Swapping residues in an antibody against ribosomal protein eS24

The target, small ribosomal subunit protein eS24: MDIDIIEEDENPMLHRTDVRFEVVHDEATPSRLSVRDSLAATLNKDAEEVVIHKLDTKFGMRKTVGYAKVYDNPEYARDVEQDHMLERNKIVADGEEEAEEA

The starting antibody Fv, numbered sequentially along each chain: VH: EVQLVESGGGLVKPGGSLRLSCAASGFTFSKYLMHWVRQTPEKRLEWVATISPDGNKIYFPDSVKGRFTISRDNAKNSLYLQMNSLRAEDTAVYYCARDHIGYLLRGDDDSSVWGQGTTVTVSS VL: DIVMTQTPLSLSVTPGQPASISCKSSQRVQDWDGNYFLNWYLQKPGQSPQLLIYYASNRFSGVPDRFSGSGSGTDFTLKISRVEAEDVGVYYCMQLLRVPFTFGGGTKVEIK

Here is the predicted structure of the unmutated complex.
């Protein structure tokens, strides 16, 4: 899959950069975690610093438009993101496996 | 009780230097983004500097960039502002402020506090 | 830089009457989630600023419900439903989305 960064928008108060990107893919819509890992590699970031928020596949095209939040370190992601978003992106804090998602 | 106490203000000549300190207590200092904000004699509020909780991201407006340095010592619960090459327009009351606006969305209602301020006067 | 313009510059209000303060930003202060990074502060005489409203409309802990914030896009309003003597001071809006972070010029509220 190929990732094109469309726009980056720094948010200093939330310790992150908001990223709009496009995925060009040969198969069905890629998984959230496969996109996260590819985006993290593209940005030279750790996977736990990248939180995928939206993936939207354009109808009739092998392209997905995505929105991600790229944190300065994994702890900031855990501090800012809601628990269900952390779970969807496999960002685990101590004890979270035993707690119900919000 | 959450407290921020600024110190180190005073009278200094143009071109001089001062180091401001902010002592924090009553909260986990290392979790919070910290600001310096100043209030001019005309009562305008001006943002001066921001430092991330771990100290790795630092932001300044162009008016002070290159002259001011912000730092923190999380082991001592302390925030610092080193001010060099001071100018008359730097005359103000300097506040330190805690901010973690993302926590407010999660329901943390103790995330914004300002200190009492310390006065810096830059005059010949 | 995002310029924050407050109006009016001053208000003189009869106790118990409403007050309304406008803050307009030169650019949107909204992130892609729709959150407005717009705060309101009150500086009472002789005190440091204190937070009243965050994210444009949320009252900070301990702030009376006579204070309300609203707005969208670039236009924001702080309302005081019934002004009391303790509400005297200077009100500031601030955007915290874009560096440099910027304040409005302030609105002085006095009791007639």
């Amino acid at each position: 899959m190929d990732i094109d960064i469309i726009e980056e928008d720094e948010n200093p108060m939330l310790h992150r950069t908001d990223v709009r990107f496009e995925v060009v893919h040969d198969e069905a819509t890629p998984s959230r975690l496969s996109v996260r890992d590819s985006l993290a590699a593209t940005l030279n970031k750790d996977a736990e610093e990248v939180v995928i928020h939206k993936l939207d596949t354009k109808f009739g095209m092998r392209k997905t438009v995505g929105y991600a939040k790229v944190y300065d370190n994994p702890e900031y992601a855990r501090d800012v993101e809601q628990d269900h978003m952390l779970e969807r992106n496999k960002i685990v804090a101590d004890g979270e496996e035993e707690a119900e998602e919000a | 009780e959450v407290q921020l106490v600024e110190s180190g203000g005073g009278l200094v000549k143009p071109g001089g230097s001062l180091r401001l300190s902010c002592a924090a207590s009553g909260f986990t200092f290392s979790k919070y983004l910290m600001h310096w904000v100043r209030q001019t004699p005309e009562k305008r509020l001006e943002w001066v500097a921001t430092i991330s909780p771990d100290g790795n991201k630092i932001y300044f407006p162009d008016s002070v960039k290159g002259r001011f340095t912000i730092s923190r010592d999380n082991a001592k619960n302390s925030l610092y502002l080193q001010m060099n090459s001071l100018r008359a327009e730097d005359t103000a009351v300097y506040y330190c402020a805690r901010d973690h606006i993302g926590y407010l969305l999660r329901g943390d209602d103790d995330s914004s506090v300002w200190g009492q301020g310390t006065t810096v006067t830059v005059s010949s | 830089d995002i310029v924050m313009t407050q109006t009016p510059l001053s208000l003189s209000v009869t106790p118990g009457q409403p007050a309304s303060i406008s803050c307009k930003s030169s650019q949107r202060v909204q992130d892609w989630d729709g959150n407005y990074f717009l705060n309101w502060y009150l500086q009472k005489p002789g005190q440091s600023p204190q937070l009243l409203i965050y994210y444009a409309s949320n009252r900070f802990s301990g702030v009376p419900d006579r204070f309300s914030g609203s707005g969208s896009g670039t236009d924001f309003t702080l309302k005081i439903s019934r002004v009391e003597a303790e509400d005297v001071g200077v009100y500031y809006c601030m955007q915290l989305l874009r560096v440099p972070f910027t304040f409005g010029g302030g609105t002085k509220v006095e009791i007639k």

All structures and outcomes here are computed predictions, unconfirmed by experiment.

Problem: Heavy-chain arginine 106 to lysine comes with light-chain phenylalanine 101 to tryptophan. The arginine touches target Asp79 and Glu81, the phenylalanine Pro12 and Met13. Does this variant at least match the starting template?

Solution: No, its predicted binding falls short. Lys106 reaches target Asp83 and Trp101 keeps both partners, but light-chain Asp33 loses its salt bridge to target Arg16, which may contribute.

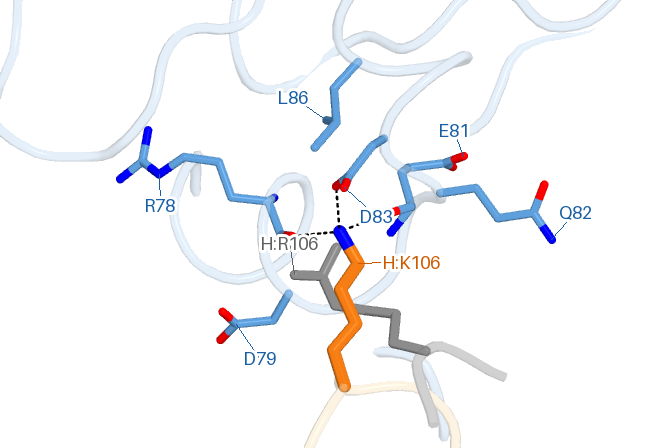
Heavy-chain arginine 106 to lysine near target Glu81 and Asp83, with the old side chain gray, the new orange and the target blue. These views use one predicted model apiece and draw its polar contacts as dashes; the text counts only contacts that most of the models share.

Problem: Heavy-chain histidine 35 to leucine alters a contact with target Met13, and light-chain tryptophan 32 to valine removes a ring lying across target Glu7, Asp9 and Asp18 through Arg20. How does predicted affinity change?

Solution: Predicted affinity rises, and this becomes the template. Leu35 has no stable contact, while Val32 meets target Asp18 and Lys69 and forms a backbone hydrogen bond with His53. Its loop may sit better, though neither swap is isolated.

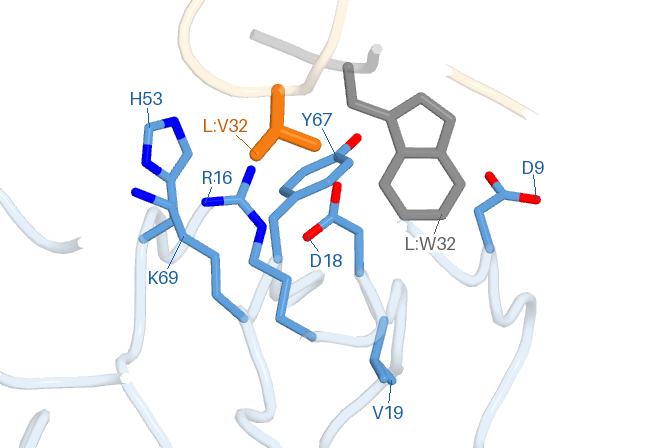
Light-chain tryptophan 32 to valine near target Asp18, His53 and Lys69.

Problem: This round takes heavy-chain leucine 105 to glycine and arginine 106 to proline, and light-chain phenylalanine 37 to methionine. On the target, Leu105 grazes Val80, Arg106 grips the Arg78 to Asp83 stretch, and Phe37 covers Asn11 and Leu14. Where does the variant rank?

Solution: Below the template in predicted binding. Gly105 and Pro106 only brush target Asp79, and Met37 keeps just Leu14. Proline cannot supply arginine's hydrogen bonds or salt bridge, a plausible cost.

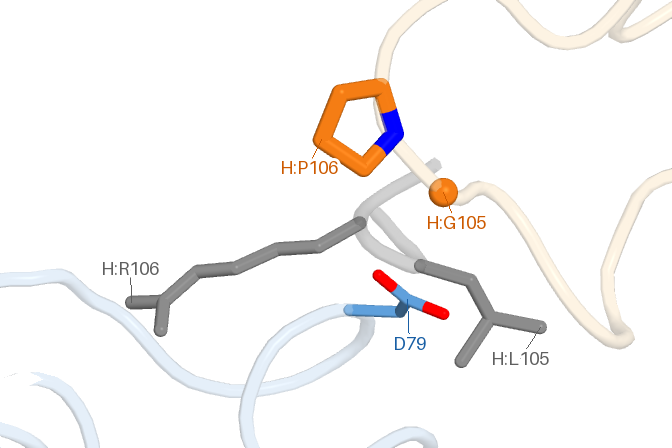
Heavy-chain arginine 106 to proline and leucine 105 to glycine near target Asp79.

Problem: Heavy-chain proline 53 to alanine and arginine 106 to serine join light-chain valine 32 to alanine. The old residues touch target His15, Asp83 and Asp18, respectively. Is binding better?

Solution: No, it is predicted to be worse. Ala53 and Ser106 hardly reach the target, and Ala32 moves to target Tyr67. The smaller side chains probably surrender too much contact.

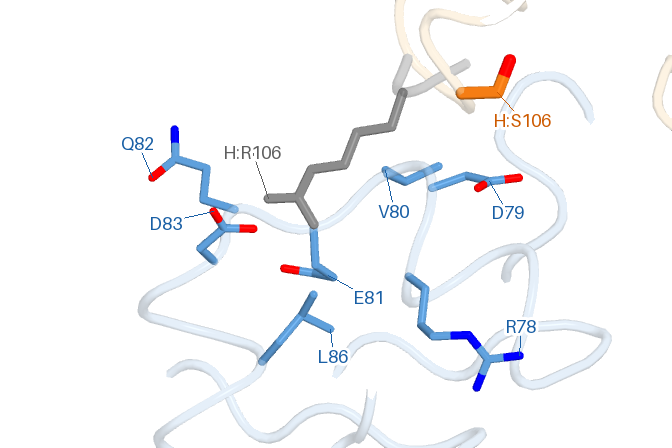
Heavy-chain arginine 106 to serine near target Asp79 and Asp83.

Problem: Heavy-chain proline 53 to tyrosine accompanies light-chain phenylalanine 37 to tyrosine and leucine 96 to tyrosine, at contacts with target His15, Leu14 and Met13, respectively. Is this neutral?

Solution: No, it is modelled as strongly detrimental. The tyrosines form hydrogen bonds, but the antibody shifts and heavy-chain Leu33 leaves target Met13. The added bulk may not fit.

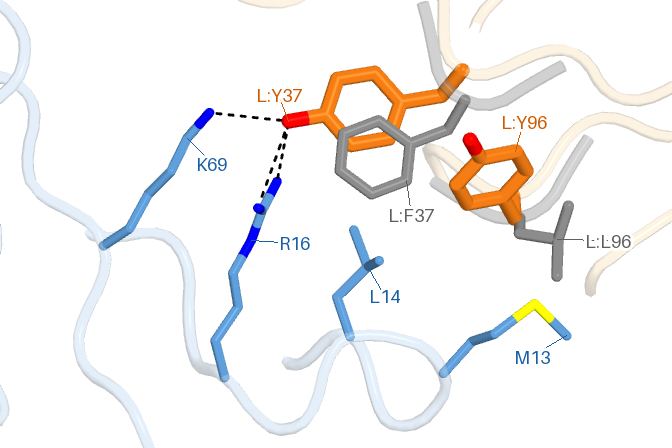
Light-chain phenylalanine 37 and leucine 96 to tyrosine near target Met13, Leu14 and Arg16.

Problem: Heavy-chain arginine 106 to proline joins light-chain valine 32 to serine and phenylalanine 101 to leucine. Their target partners include Asp83, Lys69 and Pro12, respectively. Does the variant hold its own against the template?

Solution: No, it is predicted to fall far short. No reliable binding arrangement emerges, so contacts cannot explain why.

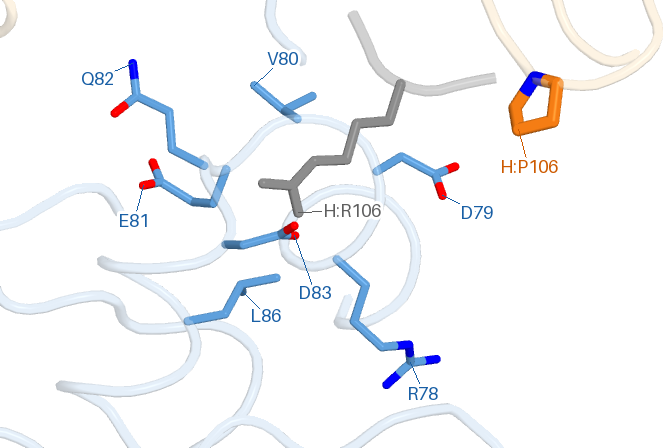
Heavy-chain arginine 106 to proline, overlaid on the template's pose near target Asp79 and Asp83.

Problem: Heavy-chain leucine 105 to tryptophan and arginine 106 to lysine alter residues beside target Val80 and Asp83. Light-chain aspartate 31 to arginine and arginine 98 to threonine replace the salt-bridge partners of target Arg16 and Asp9. What happens to affinity?

Solution: Predicted affinity falls steeply, and the antibody's placement is uncertain. Repulsion between Arg31 and target Arg16 is one possible cause.

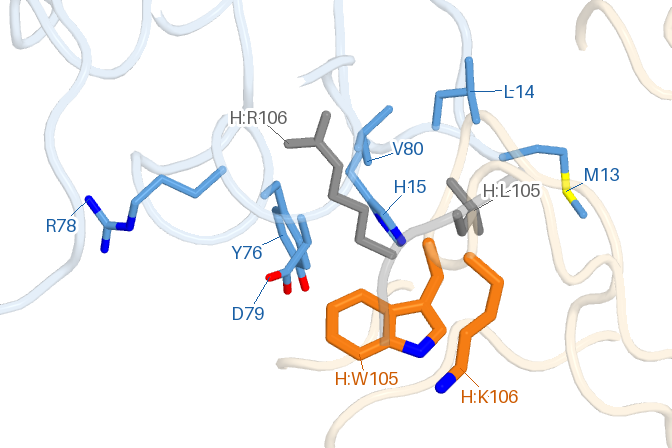
Heavy-chain arginine 106 to lysine and leucine 105 to tryptophan, overlaid on the template's pose near target Asp79 and Val80.

Problem: The heavy chain takes leucine 33 to arginine, tyrosine 59 to arginine, histidine 100 to glutamine and isoleucine 101 to methionine. Leu33 and Ile101 touch target Met13, Tyr59 meets Glu10 and Pro12, and His100 has no regular partner. How does this rank?

Solution: Far below the template, by prediction. Arg59 pairs with target Glu10 but leaves Pro12, while Arg33 and Met101 still touch Met13. Placing charge against that nonpolar patch may be costly.

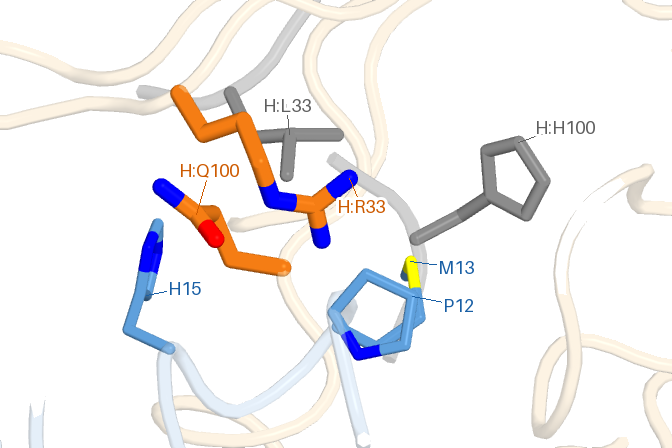
Heavy-chain leucine 33 to arginine and histidine 100 to glutamine near target Met13 and His15.

Problem: Heavy-chain arginine 106 to serine comes with light-chain leucine 96 to phenylalanine and leucine 97 to valine. The originals respectively pair with target Asp83, press on Met13 and skim Glu10 through Pro12. Does binding improve?

Solution: No, it is expected to be much worse. Ser106 disengages, the pose moves, and salt bridges to target Glu10 and Arg16 disappear. Phe96 still touches Met13 and may crowd it.

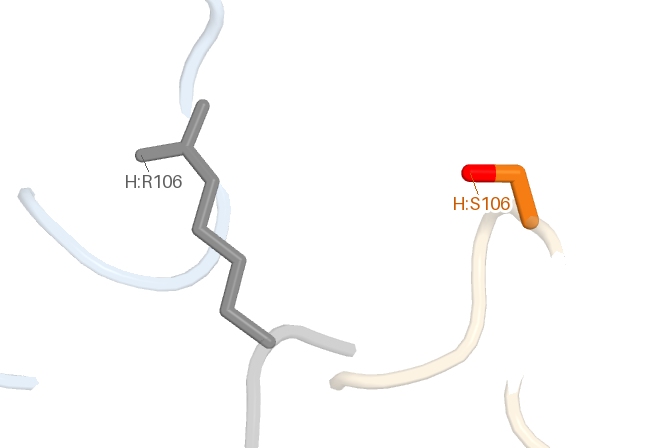
Heavy-chain arginine 106 to serine, with no target residue close enough to draw.

Problem: Heavy-chain leucine 35 to histidine and histidine 100 to phenylalanine change residues without lasting contacts. Light-chain valine 32 to tryptophan and valine 99 to threonine change contacts with target His53 and Pro12. Is the combination neutral?

Solution: No, it is predicted to do considerable harm. His35 and Phe100 reach target Met13, but Trp32 lacks the His53 bond and light-chain Asp33 loses target Arg16. The large ring may unsettle its loop.

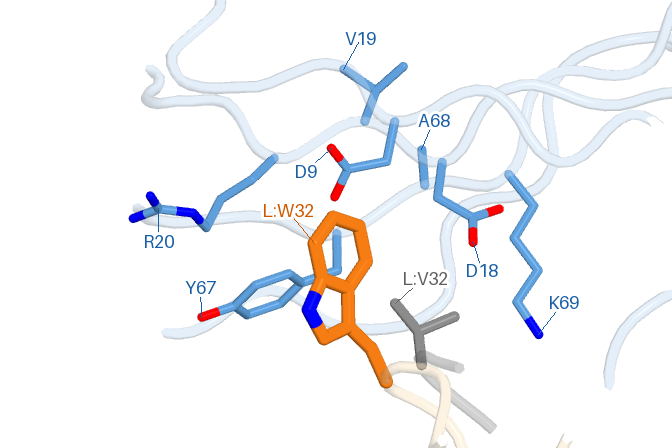
Light-chain valine 32 to tryptophan near target Asp18, Arg20 and Tyr67.

Problem: Heavy-chain aspartate 99 to leucine joins light-chain valine 32 to phenylalanine. The aspartate grazes target Met13, and the valine meets Asp18, His53 and Lys69. Is this at least as good as the template?

Solution: No, predicted binding falls short. Leu99 still only grazes Met13, and Phe32 lies against target Arg20 and Tyr67. Contacts lost elsewhere, to target Arg16, Arg78 and Asp79, may explain the drop.

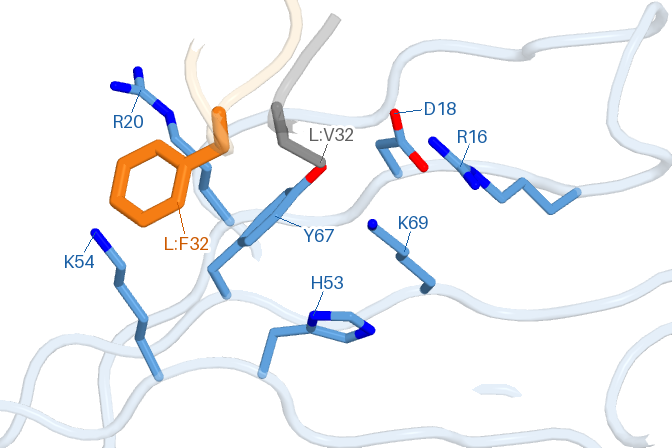
Light-chain valine 32 to phenylalanine near target Arg20 and Tyr67.

Problem: Those two swaps return alongside heavy-chain leucine 33 to valine and arginine 106 to lysine. Leu33 touches target Met13 and His15, and Arg106 holds the stretch ending at Asp83. How does affinity respond?

Solution: Predicted affinity rises, and all four swaps enter the template. The antibody repositions: heavy-chain Leu35 and Thr50 reach target Met13 and Pro12, and light-chain Arg28 pairs with target Glu7. Relative to the previous round, Val33, Lys106 or both make the difference. Lys106 scarcely touches, so perhaps the shorter valine lets Met13 settle deeper.

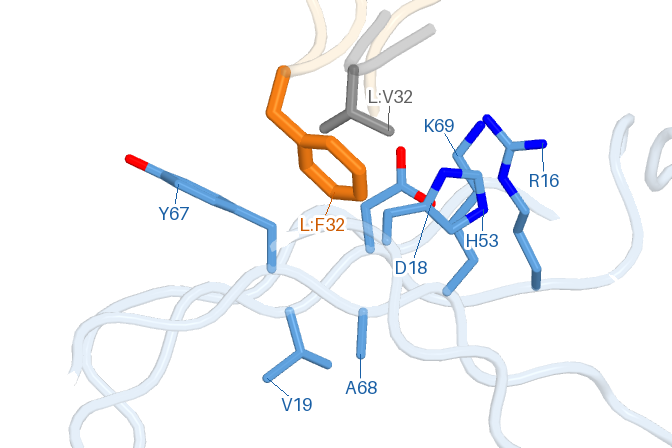
Light-chain valine 32 to phenylalanine near target Asp18 and Tyr67.

Problem: Heavy-chain valine 33 to leucine accompanies light-chain phenylalanine 32 to tryptophan and valine 99 to threonine. On the target, Val33 touches Met13, Phe32 Asp18 and Tyr67, and Val99 Glu10 and Pro12. Where does this rank?

Solution: Far below the template in modelled binding. Trp32 spreads widely, but Thr99 loses a backbone bond to target Glu10, and the three contacts just gained vanish. Seating seems to matter more than one residue's reach.

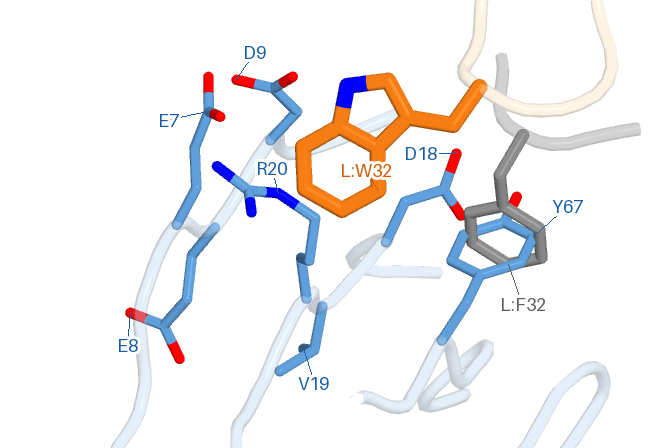
Light-chain phenylalanine 32 to tryptophan near target Asp9, Asp18 and Arg20.

Problem: Heavy-chain valine 33 to alanine, lysine 57 to phenylalanine and tyrosine 103 to tryptophan join light-chain aspartate 33 to tyrosine. Their respective target partners are Met13, Asp72, Leu14 and Lys69. Is binding better?

Solution: No, it is computed to be far worse. Light-chain Tyr33 gains contacts around target Arg16, but the pose changes. Lost salt bridges to Asp72 and Lys69, and reduced packing around Met13 and Leu14, probably outweigh that gain.

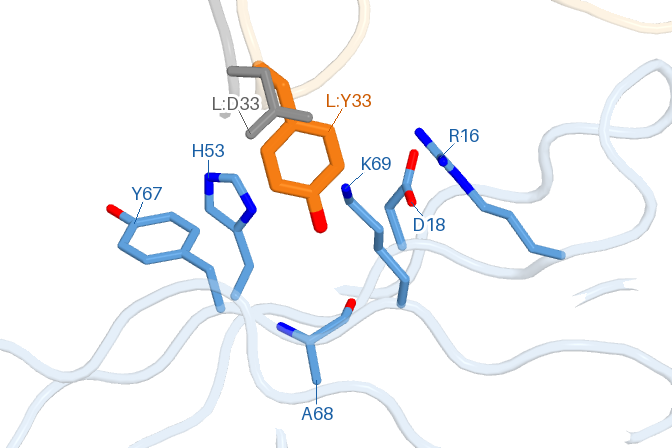
Light-chain aspartate 33 to tyrosine near target Arg16, His53 and Lys69.

Problem: The heavy chain takes leucine 35 to histidine, leucine 105 to isoleucine and aspartate 108 to asparagine. Leu35 touches target Met13, Leu105 skims His15, Asp79 and Val80, and Asp108 has no consistent contact. Is this neutral?

Solution: No, it is predicted to be beneficial and becomes the template. His35 keeps Met13, Ile105 rests against Val80, and Asn108 stays unengaged. Heavy-chain Leu99 now meets Met13, while heavy-chain Lys106 and light-chain Phe32 gain backbone bonds to target Asp79 and His53. A snugger overall fit is likely, though no single swap can be credited.

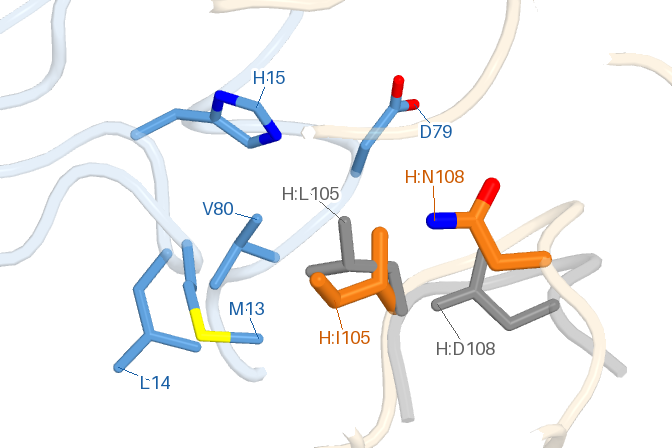
Heavy-chain leucine 105 to isoleucine and aspartate 108 to asparagine, with target His15, Asp79 and Val80.

Problem: Heavy-chain isoleucine 58 to lysine joins light-chain tyrosine 55 to phenylalanine and asparagine 58 to lysine. None of the originals steadily touches the target. Does the variant at least equal the template?

Solution: Yes, predicted binding roughly matches it, presumably because the new residues also make no stable contact. The template stays unchanged.

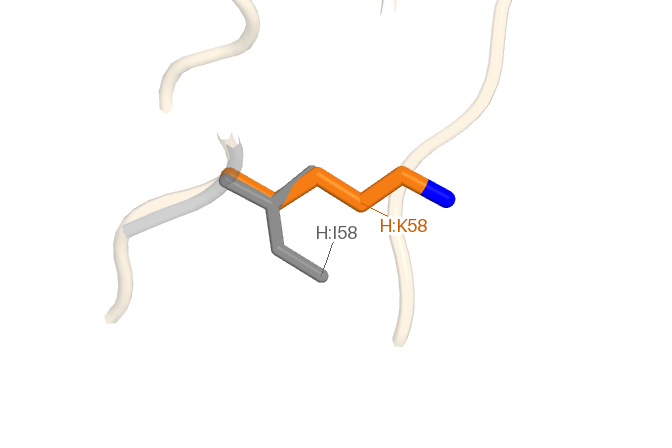
Heavy-chain isoleucine 58 to lysine, with no target residue close enough to draw.

The best design, predicted to bind far better than the start: VH: EVQLVESGGGLVKPGGSLRLSCAASGFTFSKYVMHWVRQTPEKRLEWVATISPDGNKIYFPDSVKGRFTISRDNAKNSLYLQMNSLRAEDTAVYYCARLHIGYLIKGNDDSSVWGQGTTVTVSS VL: DIVMTQTPLSLSVTPGQPASISCKSSQRVQDFDGNYFLNWYLQKPGQSPQLLIYYASNRFSGVPDRFSGSGSGTDFTLKISRVEAEDVGVYYCMQLLRVPFTFGGGTKVEIK

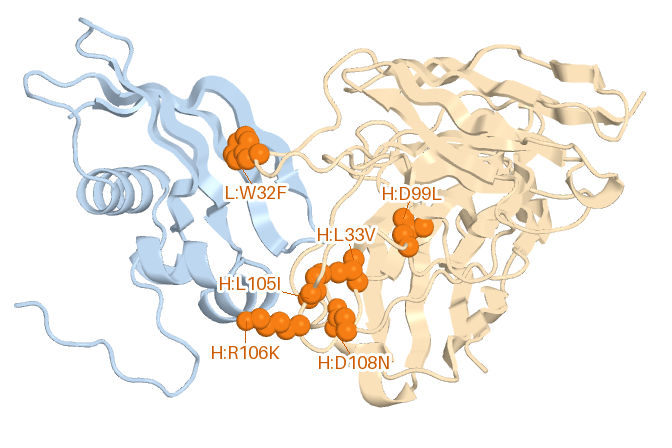
The final complex, with the target pale blue, the antibody pale orange and changed side chains as orange spheres.

The predictions favor a largely nonpolar cradle for target Pro12, Met13 and Leu14, built from heavy-chain Val33, His35, Leu99, Ile101 and Tyr103 and light-chain Phe37, Val99 and Phe101. Beside it, they favor light-chain Phe32 against target His53 and Tyr67, and heavy-chain Ile105 against target Val80. Around the rim they favor complementary charges: heavy-chain Lys57 and Lys106 for target Asp72 and Asp83, light-chain Arg28 and Arg98 for target Glu7 and Asp9, and light-chain Asp31 and Asp33 for target Arg16 and Lys69.

Variants are predicted to fare worse with proline or serine at heavy-chain 106, arginine or alanine at heavy-chain 33, tryptophan at light-chain 32, aromatics at light-chain 96 or threonine at light-chain 99. These swaps all come in combinations, so each warning is tentative.